Antibody Fv design against a Bacillota macrophage migration inhibitory factor family protein

Target sequence: MPQIIIKGMKKQDIKTISKGLVDELQQIIGCPRDYFTIEAVESAFILDGEEVAGTPFVQVNWFDRGQEVQDKAAMAIDECIRRVGYPQIDVFFLVLEESKYYENGKHY

Starting Fv: VH: QVQLVQSGAEVKKPGASVKVSCKASGYTSTFSDMHWVRQAPGQGLEWMGYISRYRGYKSYHQNFKDRVTMTRDTSISTAYMELSRLRSDDTAVYYCARPGPRDIWTPRMSIWGQGTTVTVSS VL: DIVMSQSPSSLSASVGDRVTITCKSSQSLSGEYAVYILLAWYQQKPGKSPKLLIYWADKLESGVPDRFSGSGSGTDFTLTISSLQPEDFATYYCQQQQYGYTFGQGTKLEIK

Here is the predicted structure of the unmutated complex.
Amino acid sequence: MPQIIIKGMKKQDIKTISKGLVDELQQIIGCPRDYFTIEAVESAFILDGEEVAGTPFVQVNWFDRGQEVQDKAAMAIDECIRRVGYPQIDVFFLVLEESKYYENGKHY
Amino acid sequence: QVQLVQSGAEVKKPGASVKVSCKASGYTSTFSDMHWVRQAPGQGLEWMGYISRYRGYKSYHQNFKDRVTMTRDTSISTAYMELSRLRSDDTAVYYCARPGPRDIWTPRMSIWGQGTTVTVSS
Amino acid sequence: DIVMSQSPSSLSASVGDRVTITCKSSQSLSGEYAVYILLAWYQQKPGKSPKLLIYWADKLESGVPDRFSGSGSGTDFTLTISSLQPEDFATYYCQQQQYGYTFGQGTKLEIK
Repeated sequence: MPQIIIKGMKKQDIKTISKGLVDELQQIIGCPRDYFTIEAVESAFILDGEEVAGTPFVQVNWFDRGQEVQDKAAMAIDECIRRVGYPQIDVFFLVLEESKYYENGKHY
Repeated sequence: QVQLVQSGAEVKKPGASVKVSCKASGYTSTFSDMHWVRQAPGQGLEWMGYISRYRGYKSYHQNFKDRVTMTRDTSISTAYMELSRLRSDDTAVYYCARPGPRDIWTPRMSIWGQGTTVTVSS
Repeated sequence: DIVMSQSPSSLSASVGDRVTITCKSSQSLSGEYAVYILLAWYQQKPGKSPKLLIYWADKLESGVPDRFSGSGSGTDFTLTISSLQPEDFATYYCQQQQYGYTFGQGTKLEIK
């Protein structure tokens, strides 16, 4: 169940790529499509007292699949976002632990 | 080992509804996706939809979206499929299916119920 | 909707034969970075529930004899039984799990 949190992109651009991105990630990660959640987060980027244009900043929370799968997922995200006009893209992964993830009060 | 036991055969009239239950027994410490698949006499398998273990999302095949409701009661490890406005061509065996405990994050349908025969006739 | 087409619709064979069943999807099930091809094969005997044989196109489900194998990518997939046994006479279904969960129409394998 990958959770994908995106800052620094227009919501419409995220909507545009979302289906194609999940198509690719499903084949990389192997989860059902409903397991991929994408959150578009509105944010302001501040550099030394000034509001500046943000760049796409993508966080993926997931249960680890190893480096090879991670690299392919990162490349798929990068390419999908680049196609809609963002030349600088940051992607990082946070590994969840099943025993620390609770659904309806019960951990995995 | 997880086993799925379904409710018994049903005979219904056109226009009625049917609610089939699917109870999991064995190791059930985590919730599972529950798929529903039907098979009309002499026909192939037809996927109807599922209720997801993840946030309880429901995904229905377009052919059933307006008539099917899939639910679960986690306190008794039971999933339900309710099909409304029944027609004679809804006569079929209805199966529930799920991934195993070690494959719970996958679309793998490795564990199947025994099937429930629903007959729709006037 | 994605369409899954199996070939042949039925097939007669003898014990010991090598049998090949094909499945074709209307859309590719493999992309540039694909690790998993979400294609499964099932066996169903009369009056019984389906039994999973192959997942991810080529991975053998636990407890399934190794005479069964799967292969393929893109739109073309194959289930092979290397040496047919009496218990293998059944109907076989493919299923794609990428764009919904569509089954093929089935292939009935009968004793010759």

The site on this migration inhibitory factor family protein has two sides. The light chain lies along target D23 to G30 and reaches the helical stretch from V69 to E79. The heavy chain covers target M1, P32, D34, Y35, T37, F63, E103 and Y108. Numbering is sequential along each chain. All structures, and all judgments of whether binding rises, falls or holds, are computed rather than measured.

1. Light-chain V35→T alters a CDR-L1 valine that rests against target I28, V69 and K72. Scoring suggests poorer binding, so the starting Fv remains the current lead. Threonine keeps the backbone pairing with target Q27 and hydrogen-bonds to the I28 backbone, but loses V69 and K72. The new bond probably cannot repay the lost nonpolar packing.

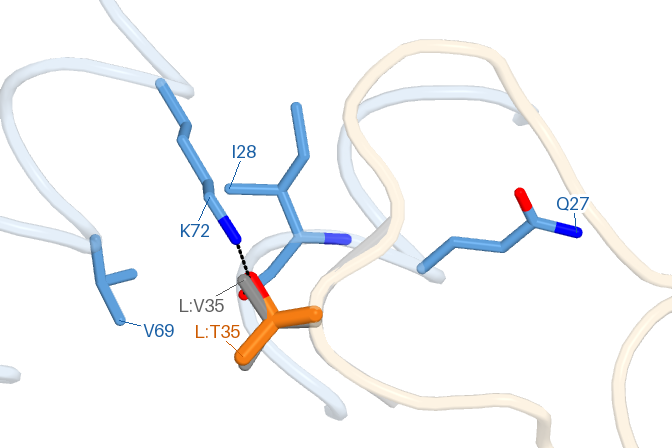
Light-chain V35→T, with the old side chain gray, the new one orange, and target Q27, I28, V69 and K72 blue. These views use one predicted model apiece and draw its polar contacts as dashes; the text follows the consensus of the predictions, so the two can differ.

2. Heavy-chain Y54→N + light-chain Q97→Y replaces a CDR-H2 ring lying on target M1, Y35 and T37, and a CDR-L3 residue with a backbone hydrogen bond to Q26. The model says the interface weakens. Asparagine trades the ring's packing for a bond to the target D34 backbone, and the new tyrosine only grazes Q26 and P32. Either edit could be responsible.

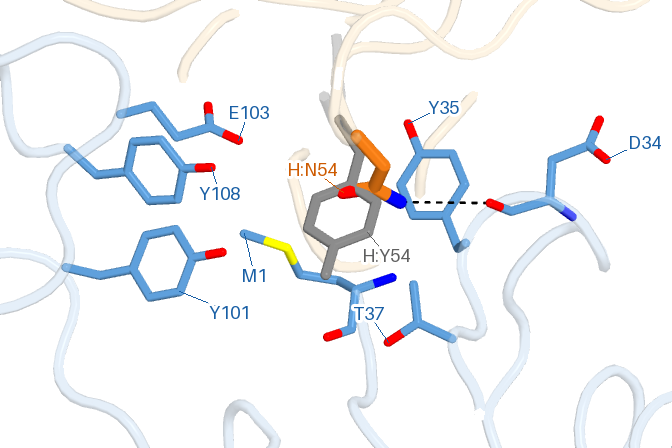
Heavy-chain Y54→N near target M1, D34, Y35 and T37.

3. Heavy-chain Y54→H + G56→N changes the same ring and a glycine that just brushes target E103. Compared with the current lead, the variant is predicted to preserve affinity, and it is not adopted. Histidine still touches target M1 and Y35 and hydrogen-bonds to E103, while asparagine finds no stable partner. The smaller ring seems to retain enough packing.

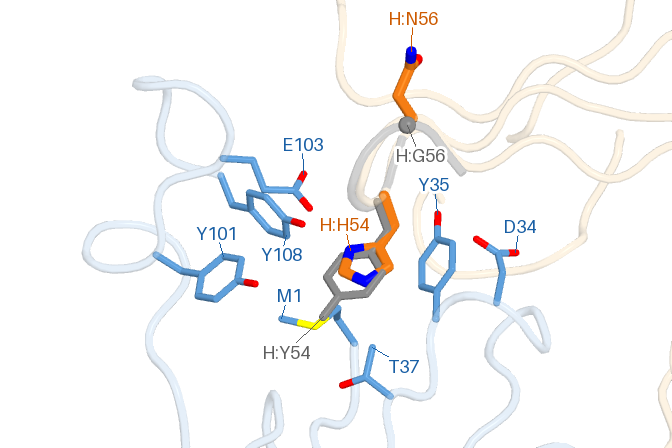
Heavy-chain Y54→H + G56→N near target M1, Y35, T37 and E103.

4. Light-chain Q98→L + Y99→S edits CDR-L3, where the glutamine bonds to the target D23 backbone and touches Q26 and Q27, and the tyrosine leans on D23. If both edits are applied, binding is expected to stay flat, and neither is kept. Leucine holds target Q26 and Q27 and adds a backbone bond to Q26, while serine meets R33. These gains may offset the lost D23 contacts.

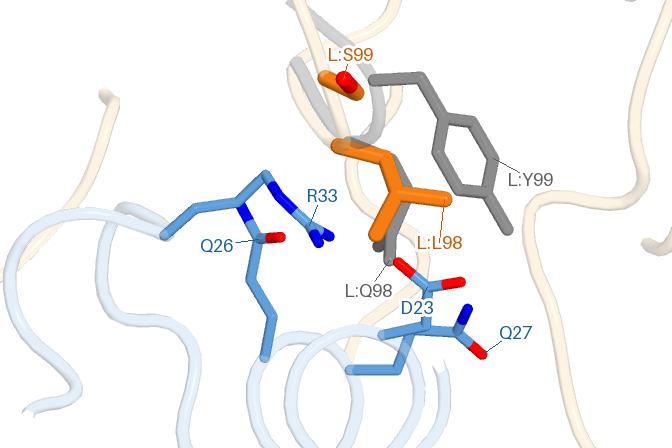
Light-chain Q98→L + Y99→S with target D23, Q26, Q27 and R33.

5. Heavy-chain R53→K + Y54→L changes an arginine lying against target Y35 and Y108, and the ring over M1, Y35 and T37. Applied to the current lead, the pair is binding-neutral in the model and is set aside. Lysine loses target Y108 but hydrogen-bonds to Y35. Leucine still covers M1 and Y35, suggesting that an aliphatic side chain can serve here.

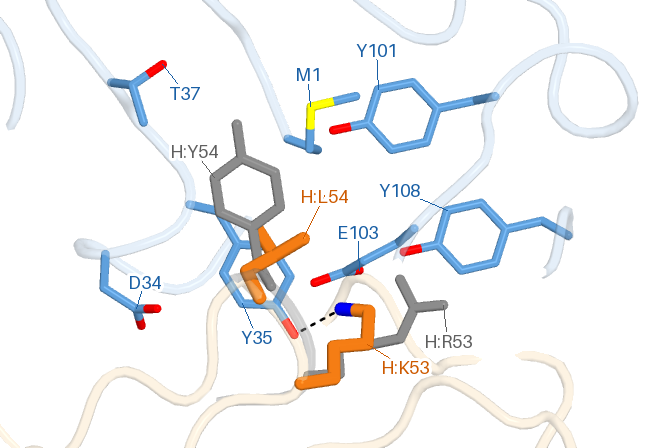
Heavy-chain R53→K + Y54→L with target M1, Y35, T37 and Y108.

6. Light-chain Y33→F removes a hydroxyl bonded to target E79 from a CDR-L1 ring seated on I28, M75, A76 and E79. Scoring suggests unchanged binding, and tyrosine stays. Phenylalanine keeps all the packing, so the ring appears to matter more than the hydrogen bond.

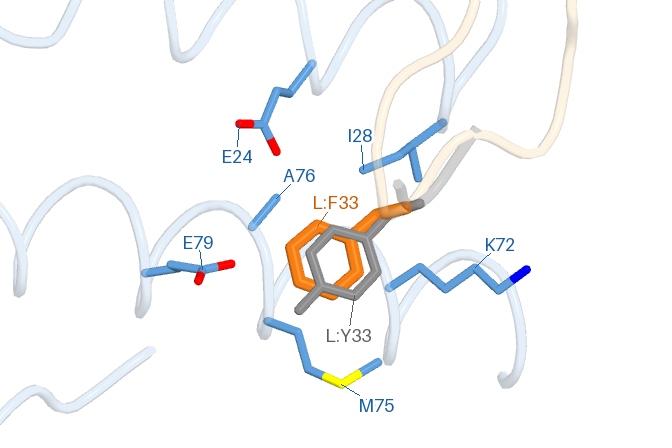
Light-chain Y33→F with target I28, M75, A76 and E79.

7. Light-chain Y36→P replaces a CDR-L1 residue that pairs backbone to backbone with target Q27 and covers I28, I29 and G30. The model says the interface weakens greatly. No reliable pose emerges, so new contacts cannot be described. Proline lacks an amide hydrogen and restricts the backbone, so it plausibly disrupts the pairing as well as removing the aromatic surface.

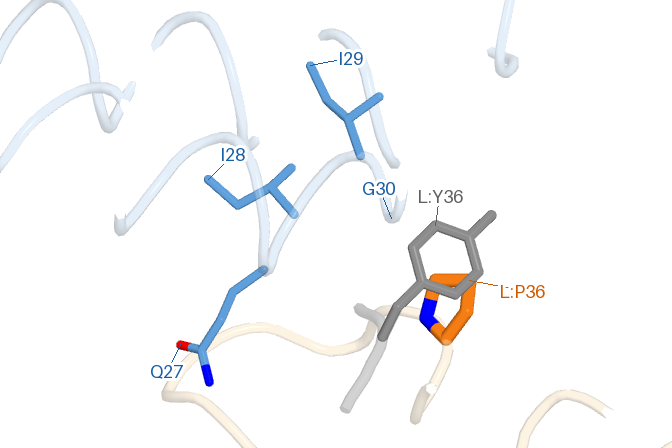
Light-chain Y36→P with target Q27, I28, I29 and G30.

8. Light-chain Q98→F replaces the glutamine that bonds to the target D23 backbone and touches Q26 and Q27. Compared with the current lead, it is predicted to enhance affinity and is carried forward. Phenylalanine gives up the bond but lies across all three residues, and a broad ring probably fits this helical surface better. Elsewhere, heavy-chain R53 gains a salt bridge to target E103 and a hydrogen bond to Y108, and light-chain Y99 bonds to target D23.

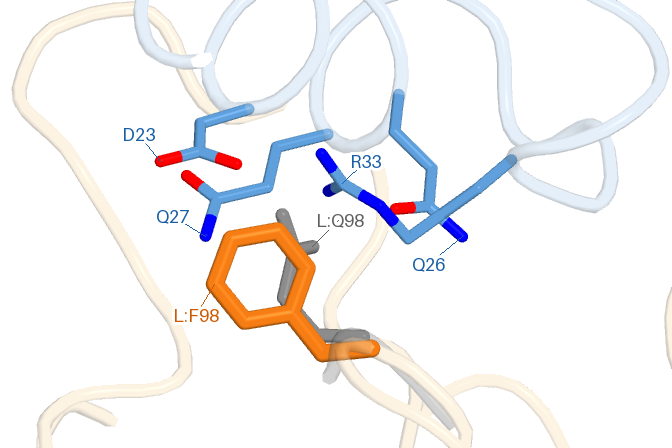
Light-chain Q98→F with target D23, Q26, Q27 and R33.

9. Heavy-chain W105→Y + light-chain E32→K edits both sides of the interface. The CDR-H3 tryptophan sits among target M1, Y35, F63 and Y108 and bonds to E98, while the CDR-L1 glutamate lies near the like-charged E79. With both edits applied, binding is expected to go up, and the variant becomes the current lead. Tyrosine keeps those contacts and adds packing against target E98, and lysine forms a salt bridge with E79. Turning repulsion into attraction is a plausible cause, but neither edit is tested alone.

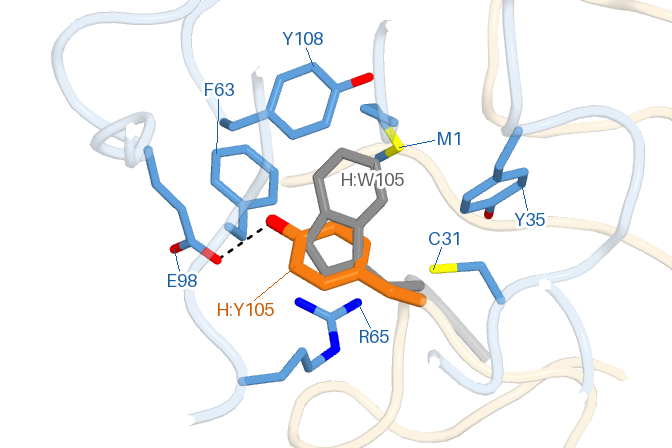
Heavy-chain W105→Y among target M1, Y35, F63, E98 and Y108.

10. Light-chain K59→T changes a CDR-L2 residue with no lasting target contact. Applied to the current lead, it is computed to be binding-neutral and is not retained. Threonine finds no partner either, probably because the position lies outside the interface.

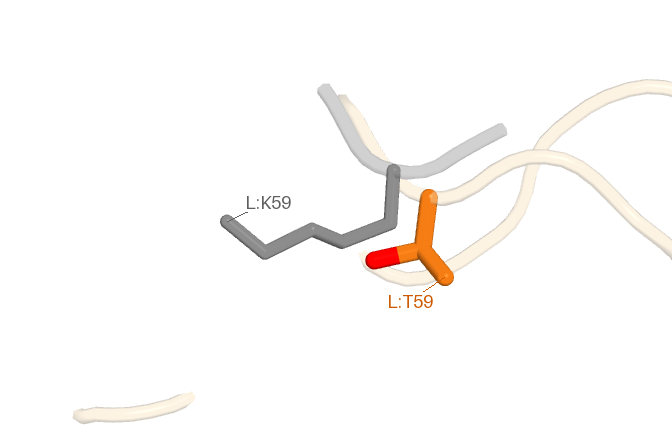
Light-chain K59→T, with no target residue close enough to draw.

11. Light-chain Q97→L alters the residue with a backbone hydrogen bond to target Q26. Scoring suggests unchanged binding, so glutamine remains. Leucine only skims Q26, which implies that this bond is dispensable in the current lead.

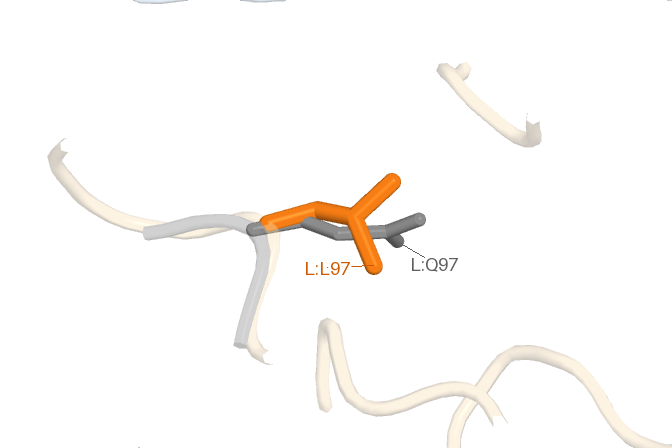
Light-chain Q97→L, with no target residue in drawing range.

12. Light-chain K59→T + Y99→N changes the noncontacting lysine and a tyrosine that now rests on target R33. The model says the interface holds about as well, and the current lead stands. Asparagine scarcely reaches R33, so that contact likely contributes little.

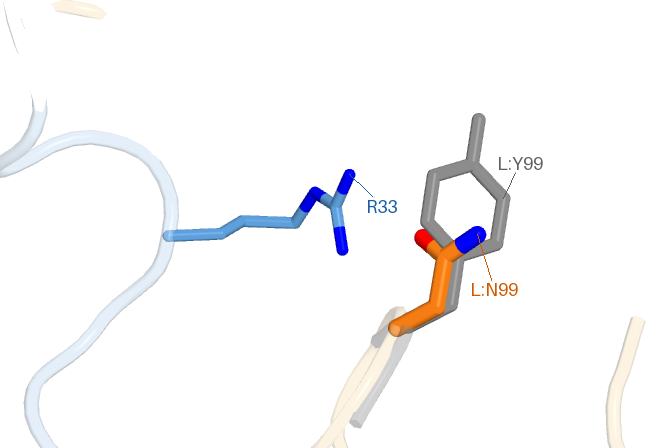
Light-chain Y99→N beside target R33.

13. Heavy-chain R53→Y + light-chain F98→T replaces an arginine that touches and hydrogen-bonds to target Y108, and the ring across D23, Q26 and Q27. Compared with the current lead, the pair is predicted to reduce affinity. Tyrosine touches target Y108 without the bond, and threonine keeps only Q27. Reduced helix coverage is a likely cause given variant 8, though the heavy-chain edit may contribute.

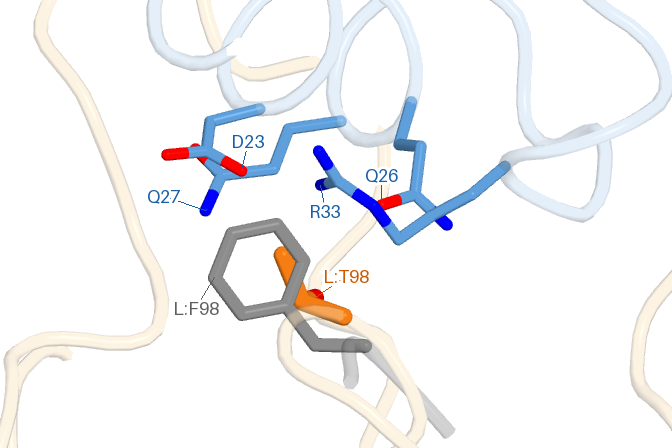
Light-chain F98→T with target D23, Q26, Q27 and R33.

14. Heavy-chain I104→L changes a CDR-H3 residue in marginal contact with target Y35. If it is applied, modelled binding stays flat, and isoleucine is kept. Leucine makes a backbone hydrogen bond to Y35 but adds no packing, so side-chain branching seems unimportant here.

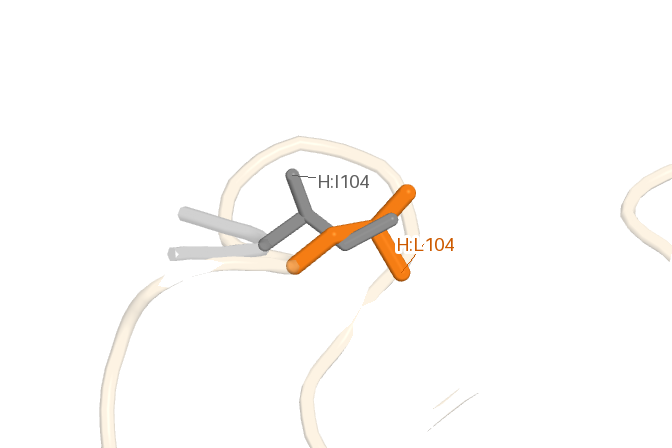
Heavy-chain I104→L, with no target residue near enough to show.

15. Heavy-chain Y105→W + light-chain F98→Q restores two starting residues, replacing the tyrosine among target M1, Y35, F63, E98 and Y108 and the ring on D23, Q26 and Q27. Applied to the current lead, this disfavors predicted binding. Tryptophan still bonds to target E98 but packs less against it, and glutamine exchanges D23 packing for a bond to its backbone. This agrees with variant 8 but leaves the heavy-chain edit's share unresolved.

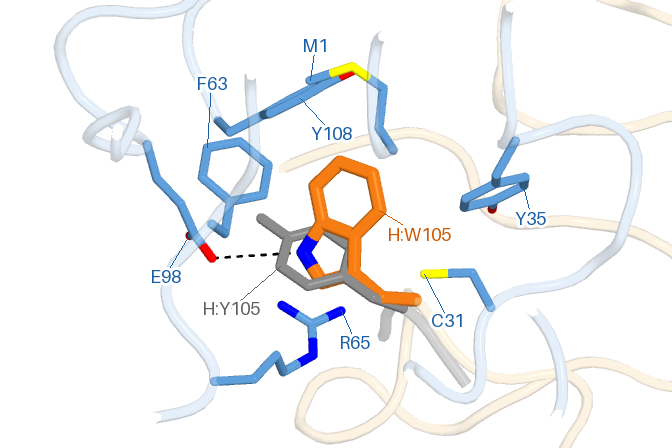
Heavy-chain Y105→W among target M1, Y35, F63, E98 and Y108.

16. Heavy-chain Y54→P + light-chain F98→Q removes the ring over target M1, Y35 and T37 and the ring over D23, Q26 and Q27. Scoring suggests poorer binding. Proline keeps target M1 and Y35, while glutamine hydrogen-bonds to D23 and Q27 but packs only against Q27. Heavy-chain Y105 also loses packing with target Y35 and E98. Losing phenylalanine could explain the result alone, so the cost of proline is uncertain.

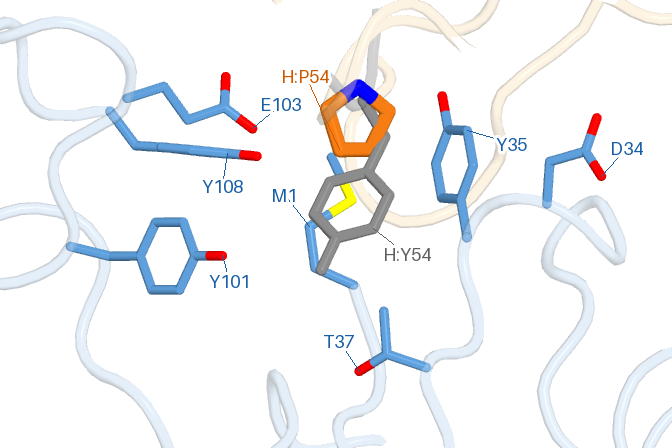
Heavy-chain Y54→P near target M1, Y35 and T37.

The best design overall is variant 9, carrying heavy-chain W105→Y + light-chain E32→K + light-chain Q98→F. It is predicted to bind far better than the starting Fv, with moderate confidence in the modelled interface.

Final Fv: VH: QVQLVQSGAEVKKPGASVKVSCKASGYTSTFSDMHWVRQAPGQGLEWMGYISRYRGYKSYHQNFKDRVTMTRDTSISTAYMELSRLRSDDTAVYYCARPGPRDIYTPRMSIWGQGTTVTVSS VL: DIVMSQSPSSLSASVGDRVTITCKSSQSLSGKYAVYILLAWYQQKPGKSPKLLIYWADKLESGVPDRFSGSGSGTDFTLTISSLQPEDFATYYCQQQFYGYTFGQGTKLEIK

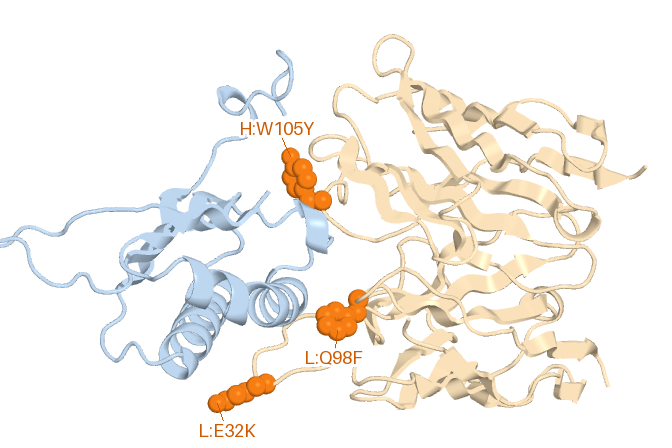
The whole final complex, with the target pale blue, the binder pale orange and the side chains that differ from the start as orange spheres.

On the helical side, the predictions favor backbone pairing between light-chain 35 and 36 and target Q27, with valine at 35 and an aromatic ring at 33. They also favor phenylalanine at light-chain 98, across target D23, Q26 and Q27. Lysine at light-chain 32, facing target E79, and tyrosine at heavy-chain 105, among target M1, Y35, F63 and Y108, are supported as a pair. Heavy-chain 54 appears to need a side chain that covers target M1 and Y35, as tyrosine, histidine and leucine do. Light-chain 59 and 99 and heavy-chain 104 tolerate the edits tried.

The predictions argue most strongly against proline at light-chain 36. They also discourage trading packing for a polar side chain at light-chain 35 or 98, even when it brings a hydrogen bond.